Client: The target is an RNA polymerase sigma-70 region 2 domain-containing protein from Leifsonia.

Target sequence: MLSIITSITRLDQLTDEQLIQLTREGDDRAFGEIWRRHAAVGASIARRITTRIDAADLVSEAFARMLQAVRNGAGPKTAVRSYLATTLRSVAASWGRSLHPTVDIDEAPEVGFTDDRFDALDERDRHEAAVAAFKSLPERWQRALWYSEVEGRSNAEIGELLHIKTTAAAMLASRARAGLRKAWYAGEAA

Starting binder: MSLKELYKSYWENFKEANDGSLEEFFYSFKQALKKMQKLLKNAKSPEEKERIRREIERFREEYRKILKKKSGNPDPIIAVFVKFVLSR

Here is the predicted structure of the unmutated complex.
């Protein structure tokens, strides 16, 4: 189950679960796809945990620990983001103690928090940002996205619902997706 | 693998994901639909194409029925599908 399987399979089409299983079997390219999907979220979480340690370093170490855990028969099966968040908190706590050696009272002054409430806040913030990005779009784009992405309707059905031709529905959905990406990245950068 | 076996696999995965998170539910639907659409694109006969089209529509109809049971507030649904759009 070596890299030959990876070379004939499009990794971007596999689930996290499938990619984790391939990683257990020794396929490093499968783990590279896990990293590509989740690195941005990891960096966002890391920045909320602490400002004293480079987020990229925390993320790199967290993925390294996840890879080692997966290869040892542990690690996530389906909940890669939750596992990543937990690992980031563990790395930050460990490296924070190295910067400020712990006495009997376990604290790292000026270091961010490492509890589950920060994960909940990050997820709520991303939830709110995603909803805001969608709601910032023109109403026709919102309707096209809802029909196509949420209700799973074909372009012909969208055309009927919006009283436009099938090809116009396809172009509207495509522009709506592009507009959503723009709105999201504009909001994230802010 | 036969077309019948592929459909059974897609349906079983989708039904199992119904008990999971909203994210797993959307992912399972999107994956299965993408594979069925690829089969439709590659179909060689009009009879096979029509059969695949009917299965896709049945799949979409079942998905929408389950989605209605999950939804009262649209915001969680919006948050999930935005993630899927951004991942492409």
């Amino acid at each position: 189950m070596l890299s030959i399987i990876t070379s004939i399979t499009r990794l971007d089409q596999l689930t996290d679960e499938q990619l984790i299983q391939l990683t257990r079997e020794g396929d490093d390219r499968a783990f590279g796809e896990i990293w590509r999907r989740h690195a941005a979220v990891g960096a966002s979480i890391a920045r909320r945990i602490t400002t004293r340690i480079d987020a990229a370093d925390l993320v790199s170490e967290a993925f390294a620990r996840m890879l080692q855990a997966v290869r040892n028969g542990a690690g996530p099966k389906t909940a890669v983001r939750s596992y990543l968040a937990t690992t980031l908190r563990s790395v930050a706590a460990s490296w924070g103690r190295s910067l400020h050696p712990t006495v009997d009272i376990d604290e790292a002054p000026e270091v961010g928090f490492t509890d589950d409430r920060f994960d909940a806040l990050d997820e709520r913030d991303r939830h709110e940002a995603a909803v805001a990005a969608f709601k910032s779009l023109p109403e026709r784009w919102q309707r096209a996205l809802w029909y196509s992405e949420v209700e799973g309707r074909s372009n012909a059905e969208i055309g009927e619902l919006l009283h436009i031709k099938t090809t116009a529905a396809a172009m509207l959905a495509s522009r709506a997706r592009a507009g959503l990406r723009k709105a999201w990245y504009a909001g994230e950068a802010a | 693998m036969s077309l019948k076996e592929l459909y059974k696999s897609y349906w079983e995965n989708f039904k199992e994901a119904n008990d999971g998170s909203l994210e797993e539910f959307f992912y399972s639907f999107k994956q299965a639909l993408k594979k069925m659409q690829k089969l439709l694109k590659n179909a060689k006969s009009p009879e096979e194409k029509e059969r695949i089209r009917r299965e896709i529509e049945r799949f979409r109809e079942e998905y929408r029925k389950i989605l209605k049971k999950k939804s009262g507030n649209p915001d969680p649904i919006i948050a999930v599908f935005v993630k899927f759009v951004l991942s492409r």

Consultant: Every structure and outcome here is a computed prediction, not a measurement.

Client: In the first trial, does the binder edit K34→A compromise recognition of the target?

Consultant: No, predicted recognition improves, and the edit is kept. Neither lysine nor alanine at this helix 2 position touches the target steadily. The binder shifts, losing K30's packing against target E149 and V85's against target R177, so the contacts don't explain the gain.

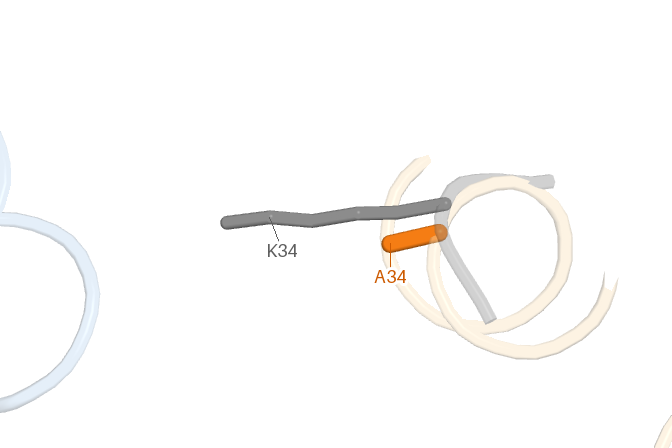
K34→A, with the old side chain gray and the new orange; target residues, blue in close-ups, are too distant to appear here. Throughout, dashed lines are the polar contacts of just the one model drawn; the discussion ignores those that don't recur across predictions.

Client: How would you describe the impact of V85→W/R88→D on binding?

Consultant: Strongly negative, by prediction. In helix 4, the tryptophan leaves target E149 and lies against R177, L180 and R181. At the binder's tip, aspartate gives up the salt bridge to target E149. Either the added bulk or the reversed charge could be responsible.

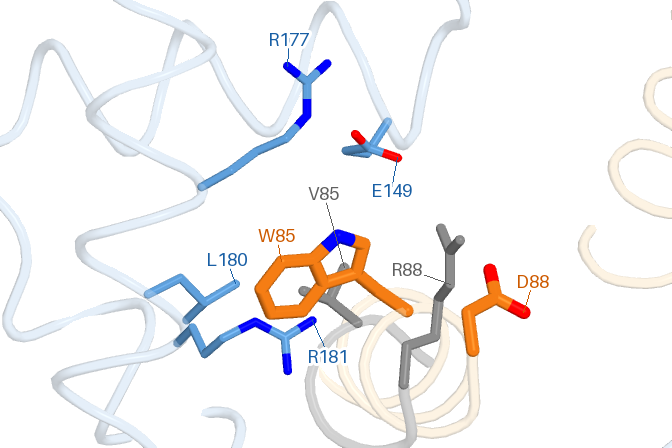
V85→W/R88→D beside target E149, R177, L180 and R181.

Client: How's binding affected by F29→H?

Consultant: Negatively, in the model. F29 in helix 2 rests against target V150, which histidine only grazes. A smaller, more polar ring probably covers that hydrophobic side chain less well in this pose.

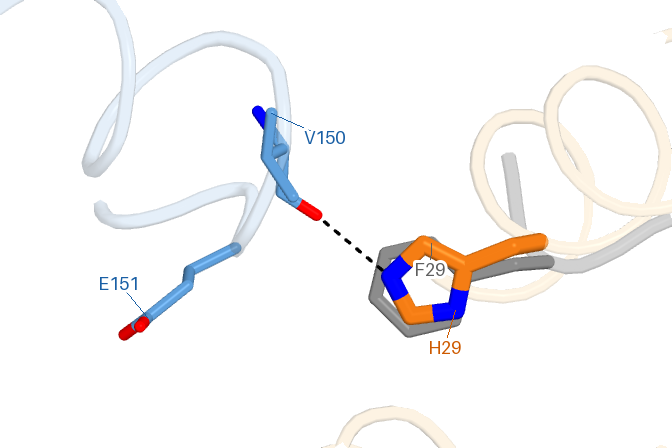
F29→H near target V150 and E151.

Client: Say whether I78→L/F81→V hurts or helps binding to the target.

Consultant: It probably hurts, though the prediction is uncertain. Both sit in helix 4. Position 78 keeps target F134 and trades V131 for W146. F81 spans target F134, L145, W146 and V150, whereas valine reaches only E149, suggesting it is too short for that hydrophobic patch.

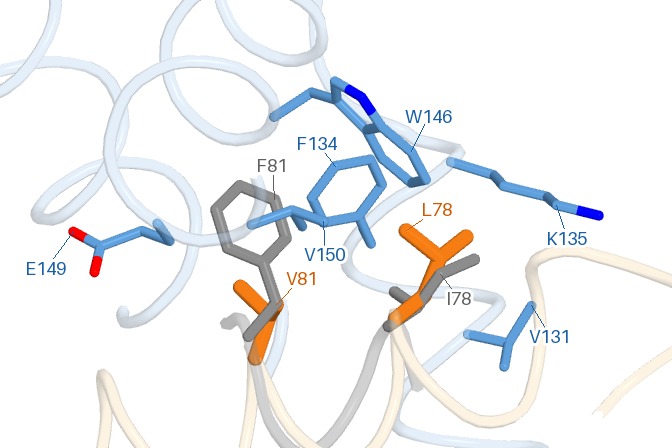
I78→L/F81→V among target V131, F134, W146, E149 and V150.

Client: Does S87→A compromise recognition?

Consultant: Yes, recognition is predicted to suffer. Neither side chain, at the end of helix 4, has a lasting target contact. The pose moves and binder V85 picks up target R177, but nothing there accounts for the decline.

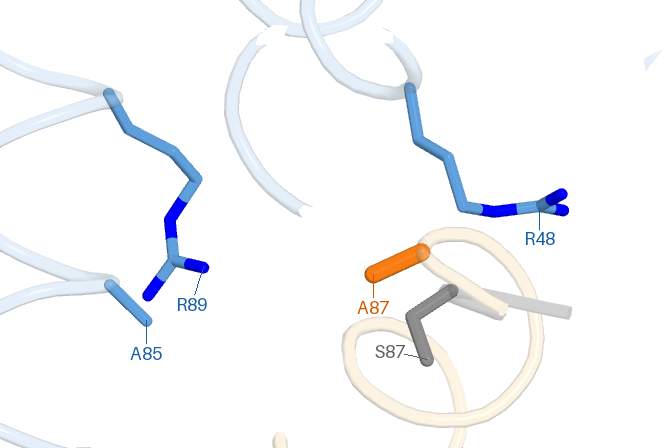
S87→A with target R48, A85 and R89.

Client: What is the impact of F26→L/E57→Q?

Consultant: Negative, most likely, going by the model. In helix 2, leucine loses the contact F26 makes with target V150. In helix 3, neutral glutamine loses E57's salt bridge to target R153. Either loss could matter.

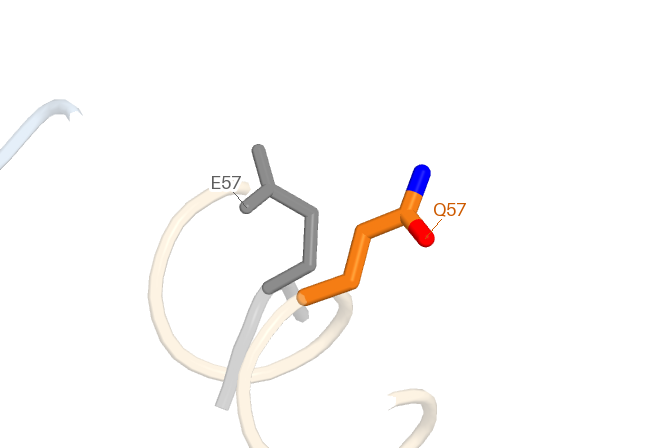
E57→Q, with no target residue near enough to draw.

Client: How does binding respond to Y27→R/Q37→R?

Consultant: It is predicted to weaken, so the best design so far still carries only K34→A. Both edits lie in helix 2. Position 27 has no stable target contact either way, while arginine at 37 loses glutamine's hydrogen bond to the backbone of target G152, a plausible cost.

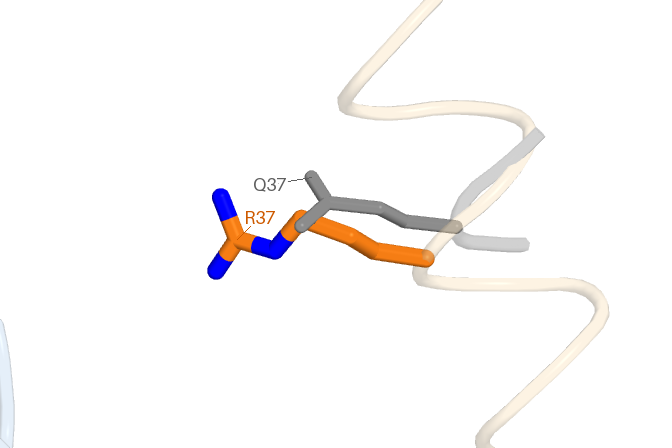
Q37→R, with no target residue within drawing range.

Client: Does F26→M/F81→L hurt or help?

Consultant: It helps predicted binding, and both edits carry forward. Methionine keeps the contact with target V150. Leucine retains target F134, L145, W146 and V150 and adds E149. As the pose shifts, binder F29, K30 and L33 settle against target E151, E149 and G152, respectively. Slimmer hydrophobic side chains may let helix 2 sit more snugly, though neither edit can be credited alone.

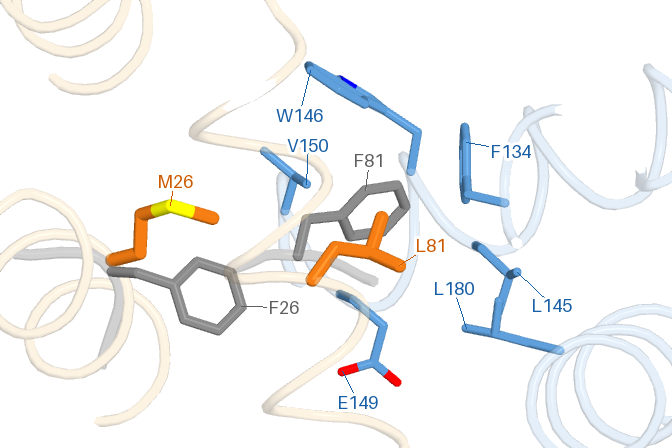
F26→M/F81→L against target F134, L145, W146, E149 and V150.

Client: Does P74→F/V85→Y compromise recognition of the target?

Consultant: Yes, predicted recognition is badly compromised. Position 74, early in helix 4, still touches target W146. The tyrosine hydrogen bonds to target D57 and the backbone of R177, but leaves E149, and binder L81 loses target W146. As with tryptophan, a large ring at 85 may displace the helix, outweighing its new bonds.

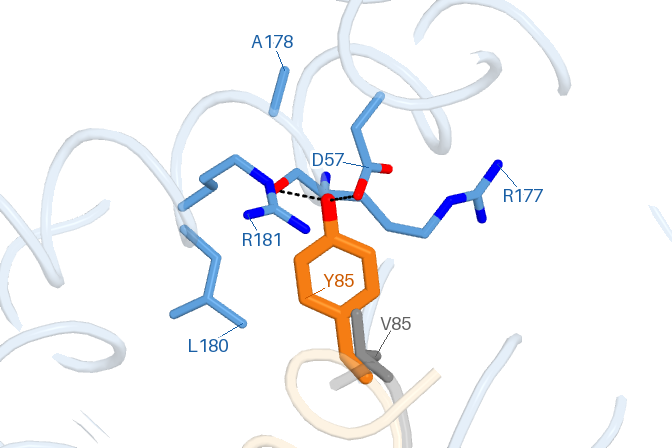
V85→Y beside target D57, R177, L180 and R181.

Client: How would you describe the impact of K30→R/L81→Y?

Consultant: Very negative, the model suggests. Arginine loses lysine's salt bridge and hardly reaches target E149. Tyrosine bonds to the backbone of target L145 but gives up W146, while binder M26 and Y63 both come away from target V150. The hydrophobic patch may accommodate a long, hydroxyl-tipped ring poorly, but the lost salt bridge could count too.

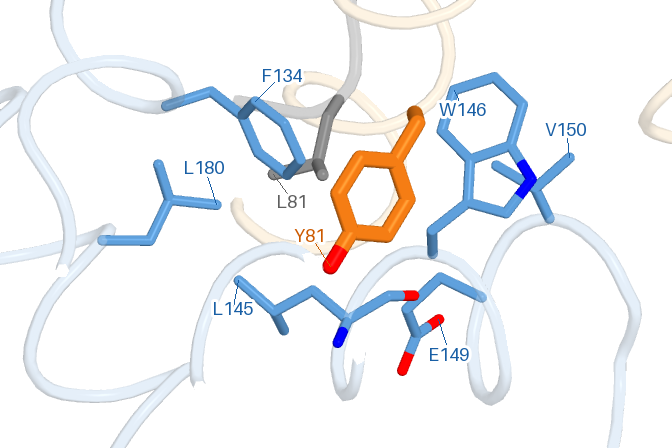
L81→Y among target F134, L145, W146, E149 and V150.

Client: How's binding affected by L33→M/R88→Q?

Consultant: Positively, by prediction, making this the best design so far. Methionine in helix 2 lies against target G152, as leucine does. Glutamine swaps the salt bridge with target E149 for a hydrogen bond, and a backbone hydrogen bond with target R181 is lost. It also removes a positive charge near target R177, which may ease repulsion. Binder P76 and V85 gain packing against target H127 and R181, respectively. Each edit's share is unclear.

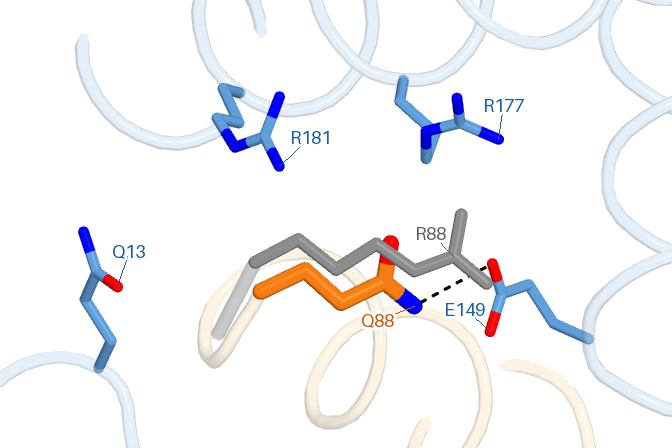
R88→Q near target E149, R177 and R181.

Client: Say whether A79→Y hurts or helps.

Consultant: Neither; predicted binding is about the same, so alanine stays. In helix 4 it touches target H127, and tyrosine extends that reach to E123, R126 and A130. Binder P76 loses target H127, however, which may offset the wider contact.

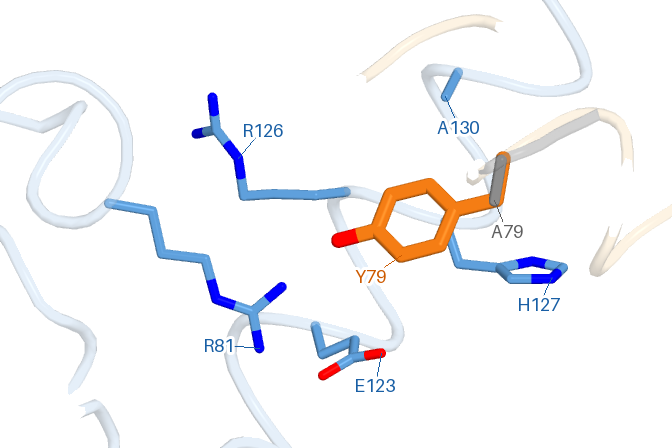
A79→Y alongside target E123, R126, H127 and A130.

Client: Is recognition compromised by R60→Y/K65→P?

Consultant: Yes, severely, in the prediction. Binder R60 lies against target R153 and forms a salt bridge with E157, while K65 has no regular partner on the target. The variant cannot be placed reliably, so its contacts are unknown. Tyrosine removes the charge, and proline, lacking a backbone amide hydrogen, may disrupt helix 3, where both sit.

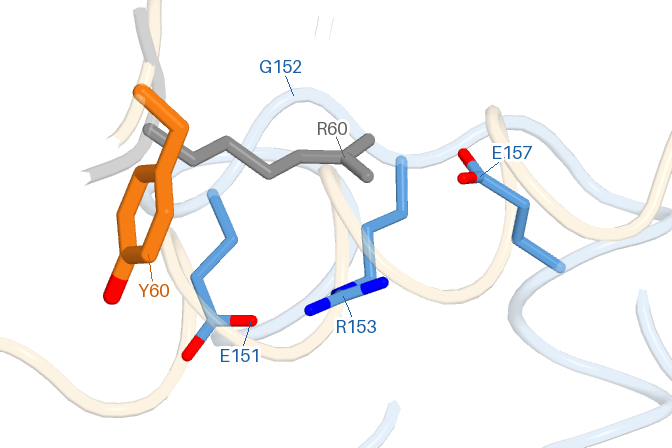
R60→Y laid onto the earlier design's pose, near target E151, G152, R153 and E157.

Client: What impact does Y27→R/L81→Y have on binding?

Consultant: A large negative one is expected. Position 27 again makes no persistent target contact. Tyrosine gains target L180 but loses W146 and V150, and binder M26, F29 and K30 lose their packing against target V150, E151 and E149, respectively. New contacts with target G152 apparently don't compensate. Suspicion falls on tyrosine again, although Y27→R also appears in an earlier setback.

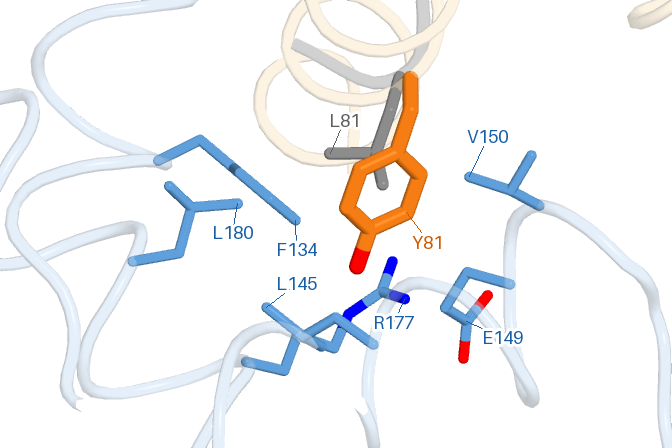
L81→Y with target F134, L145, E149, V150 and L180.

Client: How's binding affected by I66→L/P74→T?

Consultant: Positively, according to the model, and both edits are kept. Position 66 in helix 3 has no consistent target contact before or after. Threonine sits against target W146, which proline only brushes. That closer fit may help, though an effect of leucine within the binder is also possible.

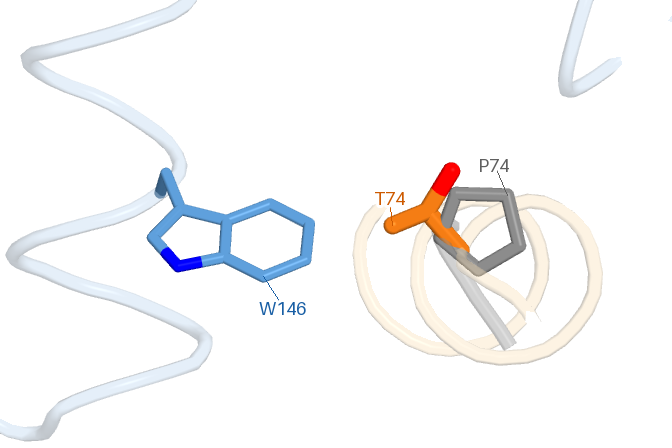
P74→T next to target W146.

Client: Does F29→H/P76→D hurt or help binding?

Consultant: Neither, as predicted, so the pair is left out. Histidine keeps F29's packing against target E151 and adds a hydrogen bond to its backbone. In helix 4, aspartate replaces proline's packing against target H127 with a hydrogen bond. F29→H alone does worse earlier, when it faces target V150; its changed surroundings or the accompanying edit may explain the difference.

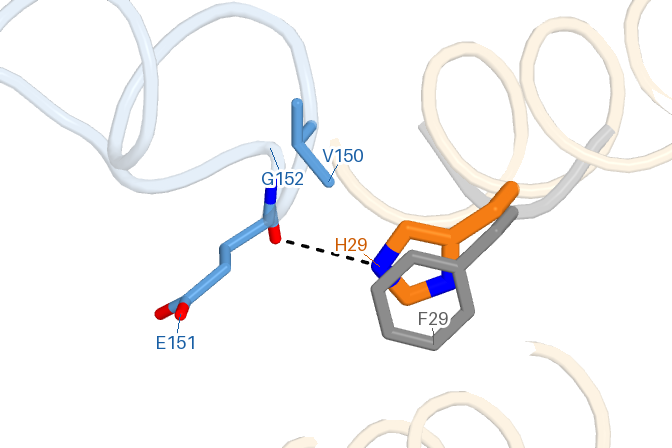
F29→H beside target V150, E151 and G152.

Client: Which design is best overall?

Consultant: The one carrying F26→M/L33→M/K34→A/I66→L/P74→T/F81→L/R88→Q. Its predicted binding is far better than the starting design's, and its interface is modelled with confidence.

Final binder: MSLKELYKSYWENFKEANDGSLEEFMYSFKQAMAKMQKLLKNAKSPEEKERIRREIERFREEYRKLLKKKSGNTDPIIAVLVKFVLSQ

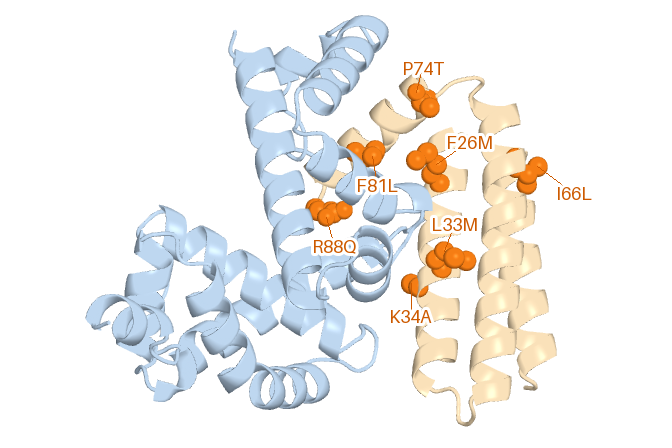
The final complex, with the target pale blue, the binder pale orange and side chains changed from the start as orange spheres.

Client: What does this target want from a binder?

Consultant: The predictions favor a hydrophobic face on helix 4, built from moderately sized side chains. Binder L81 covers target F134, L145, W146, E149 and V150, supported by binder I77 and I78, with T74 against target W146. Farther along, binder V82, V85 and L86 cover the surface around target L180, R181 and W184.

Helices 2 and 3 hold the target stretch from E149 to G152. The favored design has binder M26 and Y63 against target V150, an aromatic ring at 29 and methionine at 33. Polar partners surround this core: binder K30, R60 and D75 form salt bridges with target E149, E157 and K135, respectively, while the binder's neutral Q37 and Q88 hydrogen bond to target E157 and E149.

The predictions argue against large aromatics at 85, tyrosine and probably valine at 81, aspartate at 88, and proline within helix 3, though each warning comes from paired edits. They also prefer alanine at 34 and serine at 87, for reasons the contacts don't reveal. Extra hydrogen bonds appear to be a poor trade when packing against target W146 or V150 is lost.